Q: The target is the EthD domain-containing protein from Pseudomonadota, and the binder is a nanobody.
Target sequence: MHKLVALYHEPADRDHFRTHLLEVHLPIVRRFPRLRAMRVAFDLVDASGASSYFAMVECGFDDQADLQEALASPAGIEASQDVPNYAGAGVTILTFDSYDALQGDMA
Starting nanobody, numbered straight along the chain: QVQLQESGGGLVQPGGSLRLSCAASGSISSFQAMGWYRQPPGKQREWVATIWLLGVTNYADSVKGRFAISRDNAKNTVYLQMNDLKPEDTAVYYCNALGAKGQSWGQGTQVTVSS

Modelled complex:
Amino acid sequence: MHKLVALYHEPADRDHFRTHLLEVHLPIVRRFPRLRAMRVAFDLVDASGASSYFAMVECGFDDQADLQEALASPAGIEASQDVPNYAGAGVTILTFDSYDALQGDMA
Amino acid sequence: QVQLQESGGGLVQPGGSLRLSCAASGSISSFQAMGWYRQPPGKQREWVATIWLLGVTNYADSVKGRFAISRDNAKNTVYLQMNDLKPEDTAVYYCNALGAKGQSWGQGTQVTVSS
């Protein structure tokens, strides 16, 4: 599975961020073609008890080509227009191949 | 703090072309997205185009097929090639970048398309 993870830095207004992400942004992302999985987390912490990141969204696709097609789709265009509306404090986006290590999918 | 400086604006006839540049004071490889917005006279700022670090480009319907966004990481610069310019493209064009440290905006460059 090929994944995109968005790590969102601490926003100036947590309530606005949370509401906008859940009610506006993620409904757009749900319309991505060939989206296989989407998970969201808030209130991230690290070992110090404080974190540079407030929230994370994870999207899963069968492969990199499906992710690229989704980002270029009408929904992908809408999502790209929407990111500055709530993520002005910063975002880091990672993409990578992943597999289920508990299922032994890789040698 | 990364600063953005736009250039390449000017006066051009309808059907003409311009290339806008947005030079960053630091590495643009740290930004997840860079893009262009424009503010036409008497109107709200509107989105034009975005280029993601992942290489995906997106365009507003009004410029699709006429404008092309690109980036040069070695020069820390993002470009907007504007072809087949129309009077409706007259605006102040702003560069925008979003990354781990938040959003940055340029000062703007004027593009005027007049017959």
Every structure and every binding outcome discussed here is computed, and none has been measured. The first mutant makes two swaps in the starting design, L54->S in CDR2 and A100->L in CDR3. How does it compare?

A: Predicted binding is weaker than for the parent, so neither swap is kept. The model settles on no reliable placement for either design, so no contacts can explain the drop. In general terms, one swap trades a greasy side chain for a small polar one and the other does roughly the reverse. Tested together, they can't be judged separately.

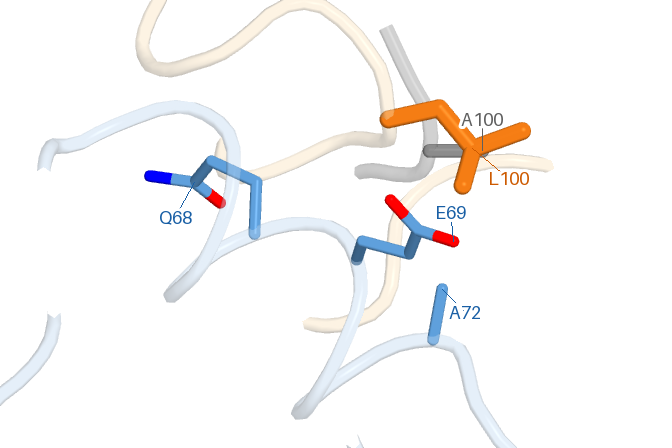
A100->L near target residues Q68, E69 and A72, with the old side chain gray, the new one orange and the target blue, and the old binder laid onto the new pose. These views use one predicted model apiece and draw its polar contacts as dashes; the discussion ignores those that don't recur across predictions.

Q: The next mutant changes one CDR3 residue of the same starting design, L98->Q. What happens?

A: It loses ground: predicted binding is weaker, and L98 stays. Glutamine is polar where leucine is greasy, which would hurt if this position faces a nonpolar surface. That remains a guess, because neither design has a placement firm enough to show what residue 98 meets.

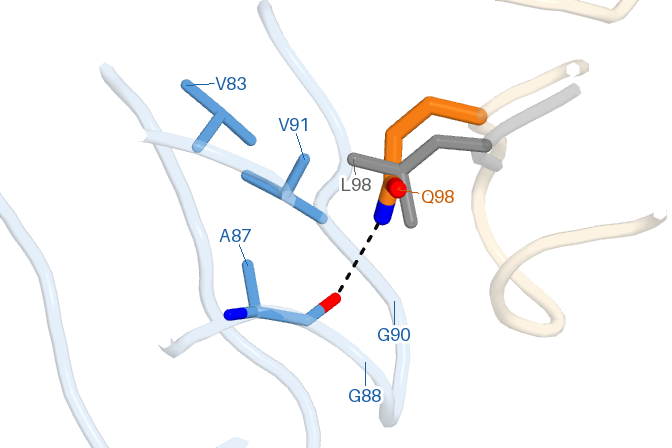
L98->Q near target residues V83, A87, G88, G90 and V91.

Q: Now Q32->F, in CDR1, again on the starting design. How does phenylalanine do in place of glutamine?

A: Predicted binding is much stronger, and F32 becomes part of the parent. The old glutamine had no dependable position, so its contacts are unknown. The new phenylalanine lies against V83, V91 and I93 of the target, all greasy residues. A large nonpolar ring probably suits that patch better than a polar amide does.

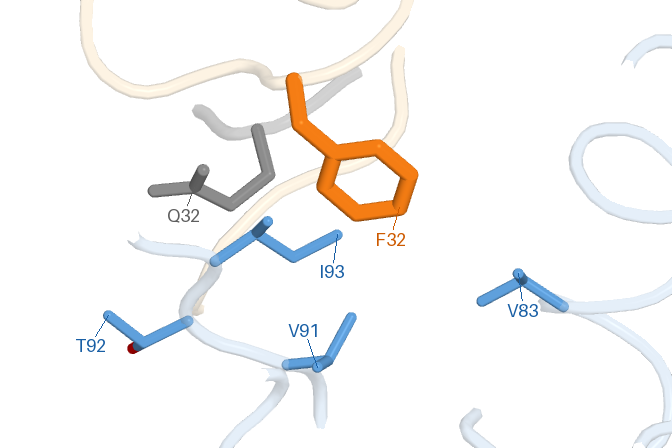
Q32->F near target residues V83, V91, T92 and I93.

Q: With F32 in place, a mutant makes the swap Q103->N in CDR3. The two side chains carry the same amide, but asparagine is shorter. Does that matter?

A: Predicted binding is much weaker, so the parent keeps Q103. In the parent, Q103 rests against the target's P84. With N103, the model no longer finds a trustworthy placement. The shorter reach may play a part, but the contacts don't explain so large a drop from so modest a change.

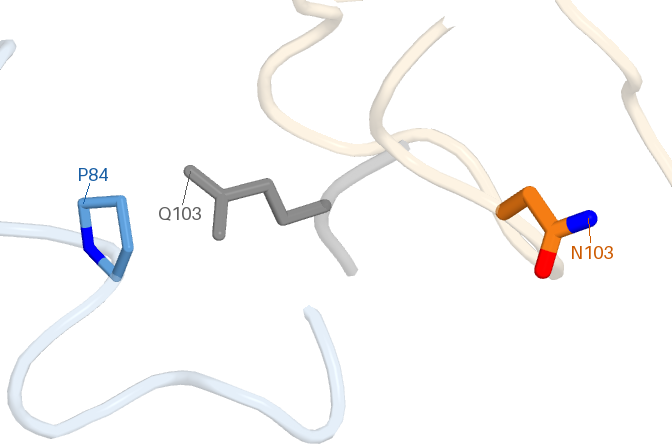
Q103->N near target residue P84, with the mutant laid onto the earlier design's pose.

Q: The next mutant combines F32->I in CDR1, N58->M in CDR2 and A100->K in CDR3. What is the result?

A: Much weaker predicted binding, and all three swaps are dropped. In the parent, F32 covers V83, V91 and I93. The N58 side chain hydrogen-bonds to the backbone of the target's L71 and also touches I77. A100 works through its own backbone, which hydrogen-bonds to H9 and pairs with the backbone of V91. None of these contacts can be relied on in the mutant, which has no settled pose. The three swaps arrive together, so the loss can't be pinned on any one of them.

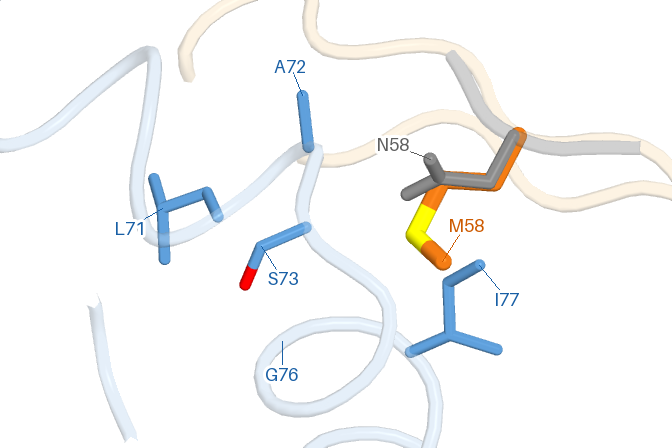
N58->M near target residues L71, A72, S73, G76 and I77, with the mutant laid onto the earlier design's pose.

Q: Back on the parent with F32, the neighbouring CDR1 residue changes: A33->L. What does the larger side chain do?

A: Predicted binding is stronger, and L33 joins the parent. Alanine made no steady contact here, whereas leucine reaches the target's S80, probably just because it is bigger. There is a price elsewhere in the binder: W52 lets go of G76, and L53 lets go of L71 and I93. The prediction still favors the swap overall.

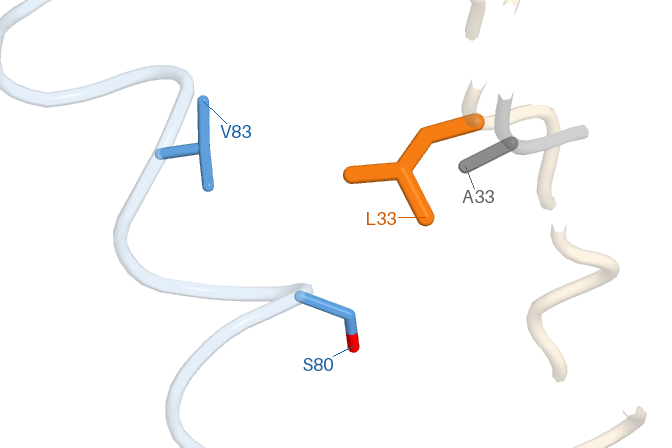
A33->L near target residues S80 and V83.

Q: Three CDR3 swaps come next, all in one mutant: N96->H, A100->P and Q103->N. How does the set fare?

A: As a set, it gives stronger predicted binding, and all three are carried forward. H96 now sits against P84, where N96 had no steady contact. N103 also touches P84, adds a side-chain hydrogen bond to that residue's backbone, and keeps the backbone pairing with G88 that Q103 had.

P100 gives something up. The backbone hydrogen bonds to H9 and V91 are gone, leaving only loose contact with H9, A89, G90, V91 and T92. That fits proline's reduced ability to form backbone hydrogen bonds. In CDR2, W52 gains A79, L53 regains I93 and L54 gains Q68. N103 fared badly on its own in an earlier parent, so its value seems to depend on its surroundings, and no single swap earns the credit.

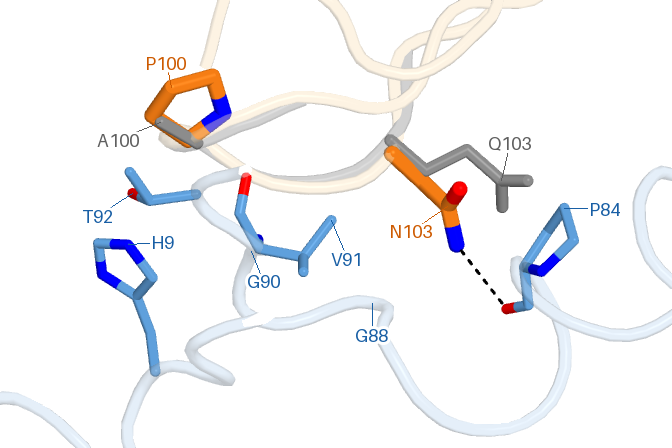
A100->P and Q103->N near target residues H9, P84, G88, G90, V91 and T92.

Q: On this new parent, position 33 is changed again, L33->S. What does serine do there?

A: Predicted binding is much weaker, and L33 stays. Leucine's contact with S80 disappears, and serine makes no steady one in its place, probably because it is too short. Other contacts shift too. L53 and L54 both gain L71, but W52 loses A79, L98 loses A87, and the N58 side chain loses its hydrogen bond to the backbone of L71.

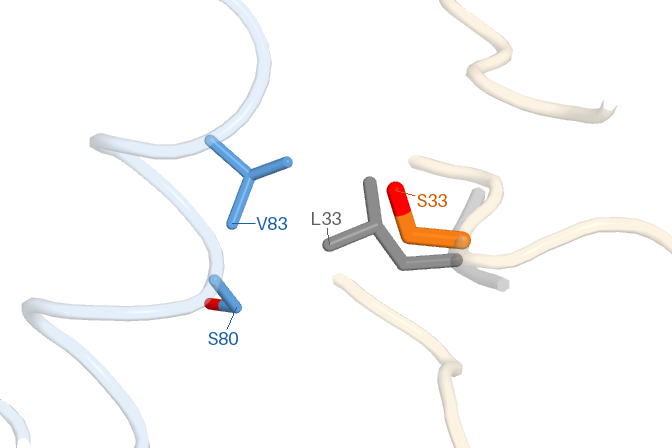
L33->S near target residues S80 and V83.

Q: And L33->H, which puts a larger, polar ring at the same position?

A: This one is also predicted to bind more weakly than the parent, though the drop is smaller than with serine. Histidine looks well placed: its side chain hydrogen-bonds to the backbone of S80 and touches both S80 and P84. L53 and L54 also pick up L71, and L54 picks up Q64. Against that, L98 loses A87 and N103 loses its packing against P84. The contacts alone don't explain why the balance is unfavorable. L33 is retained.

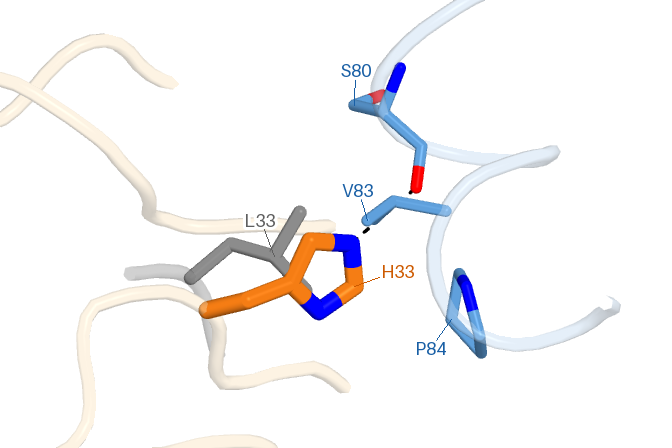
L33->H near target residues S80, V83 and P84.

Q: The next mutant takes the same parent and makes L53->P and V56->I in CDR2, plus L98->K in CDR3. The outcome?

A: Much weaker predicted binding, with the reliable pose lost, so all three are rejected. In the parent, L53 lies against I93, V56 against Q68, L71 and A72, and L98 against V83, A87 and V91. Lysine would bring a positive charge to that last, greasy group, which is a likely problem and agrees with the earlier loss from L98->Q. Even so, the three swaps were never separated in this mutant.

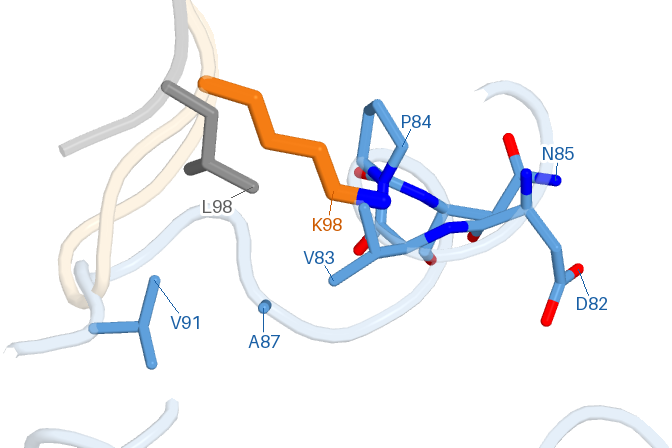
L98->K near target residues D82, V83, P84, N85, A87 and V91, with the mutant laid onto the earlier design's pose.

Q: Now a single CDR2 swap, N58->I. It replaces a polar side chain with a greasy one. Does it help?

A: Yes: predicted binding is stronger, and I58 enters the parent. The side-chain hydrogen bond from N58 to the backbone of L71 is lost. Isoleucine instead lies against A72 and I77, nonpolar residues that probably suit it. The W52 side chain now hydrogen-bonds to the backbone of L71, while L53 gains L4 and L54 gains Q64.

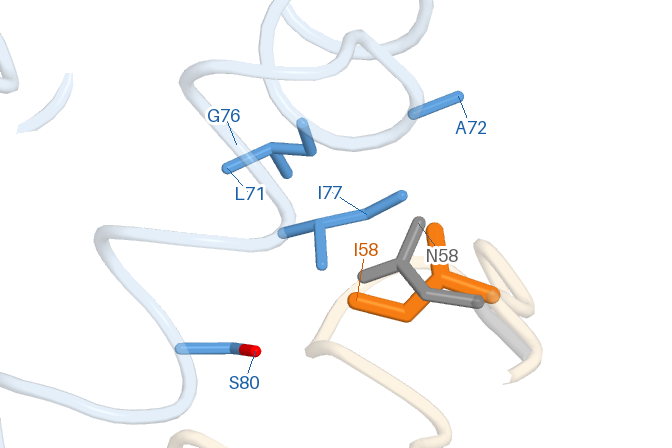
N58->I near target residues L71, A72, G76, I77 and S80.

Q: With I58 in the parent, two more CDR2 swaps are made together, L54->N and T57->I. How do they do?

A: Predicted binding is much weaker, and neither is kept. L54 had been resting against Q64, L67 and Q68, while T57 had no steady target contact. The mutant has no dependable pose, so what N54 and I57 touch is unknown. Losing leucine's nonpolar surface may matter, but this mutant can't separate the two swaps.

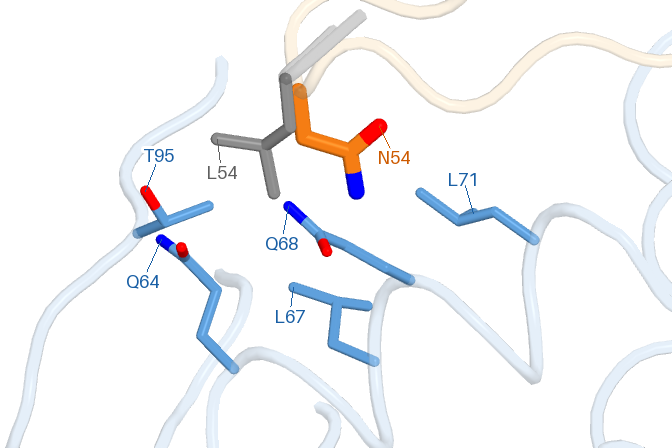
L54->N near target residues Q64, L67, Q68, L71 and T95, with the mutant laid onto the earlier design's pose.

Q: What about L54->N by itself, on the same parent?

A: The drop is again large: predicted binding is much weaker, and the pose is again unreliable. In this parent, then, asparagine at 54 is enough to cause a big loss without any change at 57. It is smaller and more polar than leucine, so it probably can't replace the contact with Q64, L67 and Q68. L54 remains.

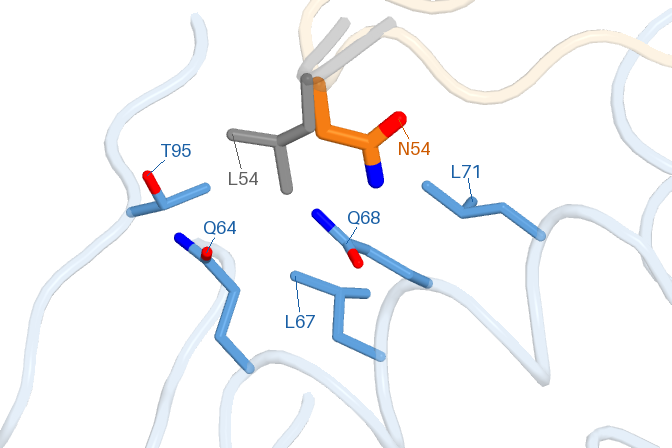
L54->N alone near target residues Q64, L67, Q68, L71 and T95, with the mutant laid onto the earlier design's pose.

Q: Next, L53->I and V56->S, both in CDR2 and both in one mutant. What is predicted?

A: Much weaker binding is predicted, and the nanobody sits differently on the target. In the parent, L53 touches L4 and I93, and V56 touches Q68, L71 and A72. In the new pose, I53 has only loose contact with I77 and S80, and S56 only brushes S80, Q81 and P84. Serine is a poor stand-in for valine's greasy surface, but the pair can't be untangled. Both swaps are discarded.

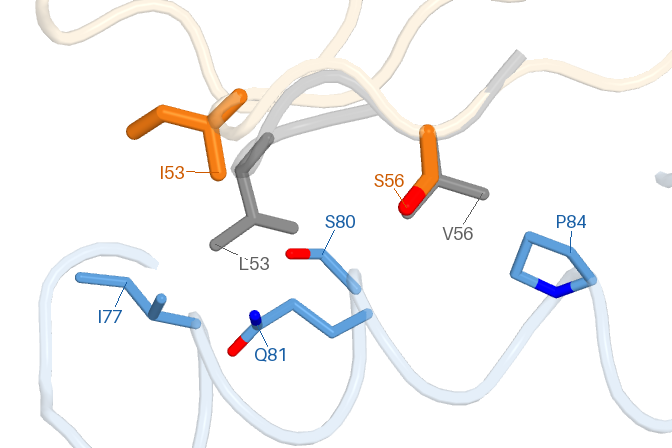
V56->S and L53->I near target residues I77, S80, Q81 and P84, with the old binder laid onto the new pose.

Q: T57->I now gets its own test in CDR2. What does it do alone?

A: Predicted binding is weaker, so T57 stays. Neither threonine nor isoleucine makes a steady contact with the target. W52 gains G76 and L53 gains L71, while L98 loses A87. These small shifts don't account for the result.

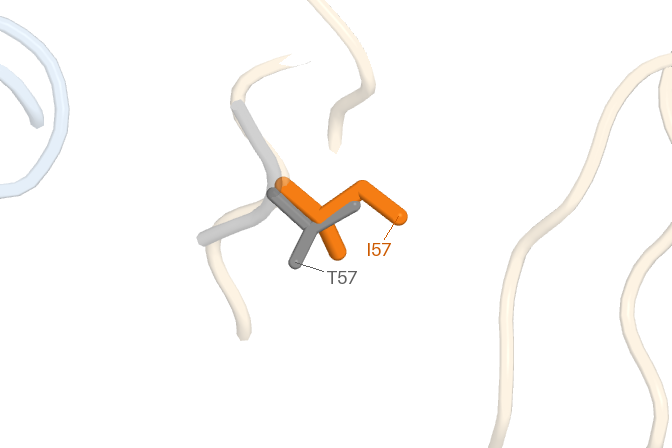
T57->I, with no target residue close enough to be drawn.

Q: Two adjacent CDR2 residues change next, L53->F and L54->N, on the parent with I58. Where does this mutant land?

A: It comes out ahead: predicted binding is stronger, and both swaps are carried forward. L53 touched L4 and I93; F53 covers those as well as L71 and T95. N54 has only loose contact with Q68 and L71, in place of leucine's firmer hold on Q64, L67 and Q68, and W52 loses A79. Since N54 alone was costly in this same parent, the larger phenylalanine probably compensates. F53 without N54 remains untested.

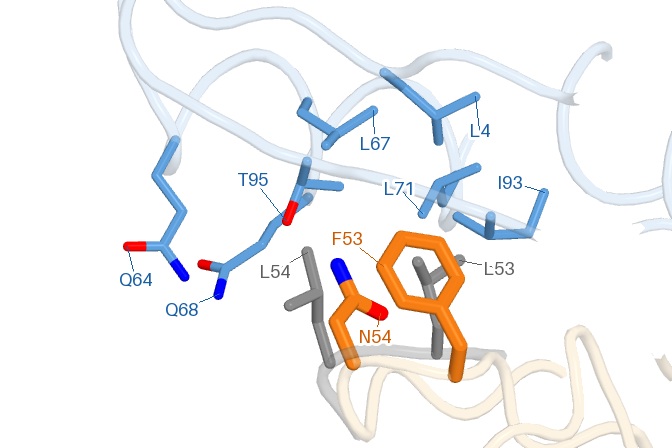
L53->F and L54->N near target residues L4, Q64, L67, Q68, L71, I93 and T95.

Q: Position 32 comes up again, with F32->T on the updated parent. How does the much smaller threonine compare?

A: Predicted binding is about the same, and the parent keeps F32. Threonine still touches V91 and I93 but gives up V83, and L98 loses A87. Threonine has a methyl group as well as a hydroxyl, which may let it keep part of the nonpolar contact. In this later parent, a large ring at 32 doesn't look essential.

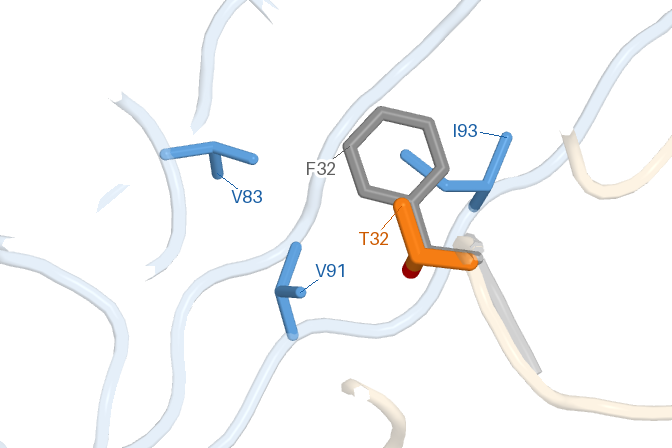
F32->T near target residues V83, V91 and I93.

Q: And I58->V, which trims a greasy CDR2 side chain slightly?

A: No real difference is predicted in binding, so I58 stays. Valine touches the same A72 and I77 as isoleucine, and T50 gains a contact with S80. The two side chains are alike in shape and polarity, so a near tie is unsurprising.

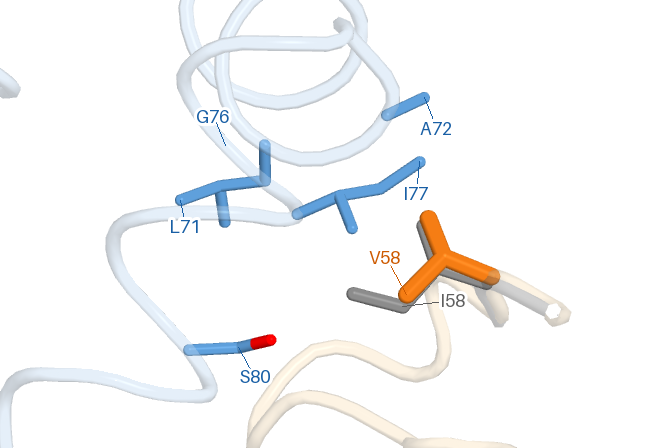
I58->V near target residues L71, A72, G76, I77 and S80.

Q: Which design is the best overall, and what separates it from the start?

A: It is the parent that came out of the L53->F and L54->N mutant. Relative to the start, it carries Q32->F, A33->L, L53->F, L54->N, N58->I, N96->H, A100->P and Q103->N. Its predicted binding is much stronger than the starting design's, and its modelled interface is confident.
Best design: QVQLQESGGGLVQPGGSLRLSCAASGSISSFFLMGWYRQPPGKQREWVATIWFNGVTIYADSVKGRFAISRDNAKNTVYLQMNDLKPEDTAVYYCHALGPKGNSWGQGTQVTVSS

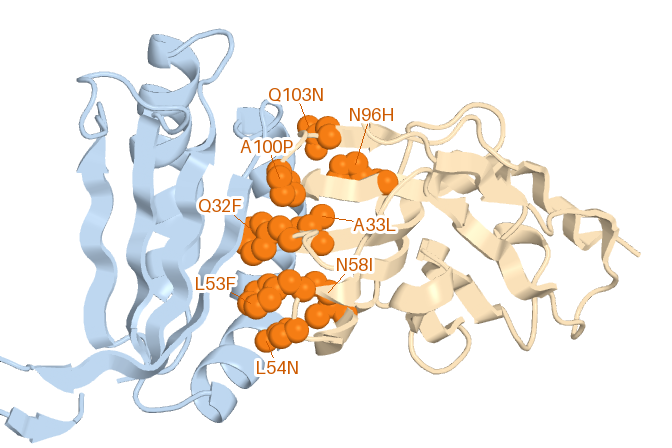
The whole final complex, with the target pale blue, the binder pale orange and the side chains that differ from the start shown as orange spheres.

Q: What, then, does this target want from a binder?

A: The predictions favor a mostly greasy surface with a few well-placed hydrogen bonds. In CDR2, F53 covers L4, L71, I93 and T95, V56 meets Q68, L71 and A72, and I58 meets A72 and I77. Position 58 accepts isoleucine or valine, both predicted to beat the original asparagine. At 56, valine is the safe choice, though isoleucine and serine failed only alongside other swaps. Nearby, W52 touches L71 and S80 and hydrogen-bonds to the backbone of L71, while the framework's W47 touches I77 and Q81.

In CDR1, leucine is the best residue tried at 33, where it meets S80; alanine, serine and histidine all do less well. Position 32 is more forgiving: phenylalanine is far better than glutamine in the starting design, yet threonine nearly matches it later.

In CDR3, position 98 should stay greasy to face V83, A87 and V91. Glutamine there is predicted to weaken binding, and lysine appeared only in a failed group. H96 and N103 meet P84, N103 also pairs with the backbone of G88, and G99 pairs with the backbone of V91. H96, P100 and N103 are best treated as a set, since N103 failed alone in an earlier parent.

The predictions advise against isoleucine at 57, and against asparagine at 54 unless phenylalanine is at 53. More broadly, a swap is best judged in the parent that will carry it, because the same residue can fail in one and succeed in another.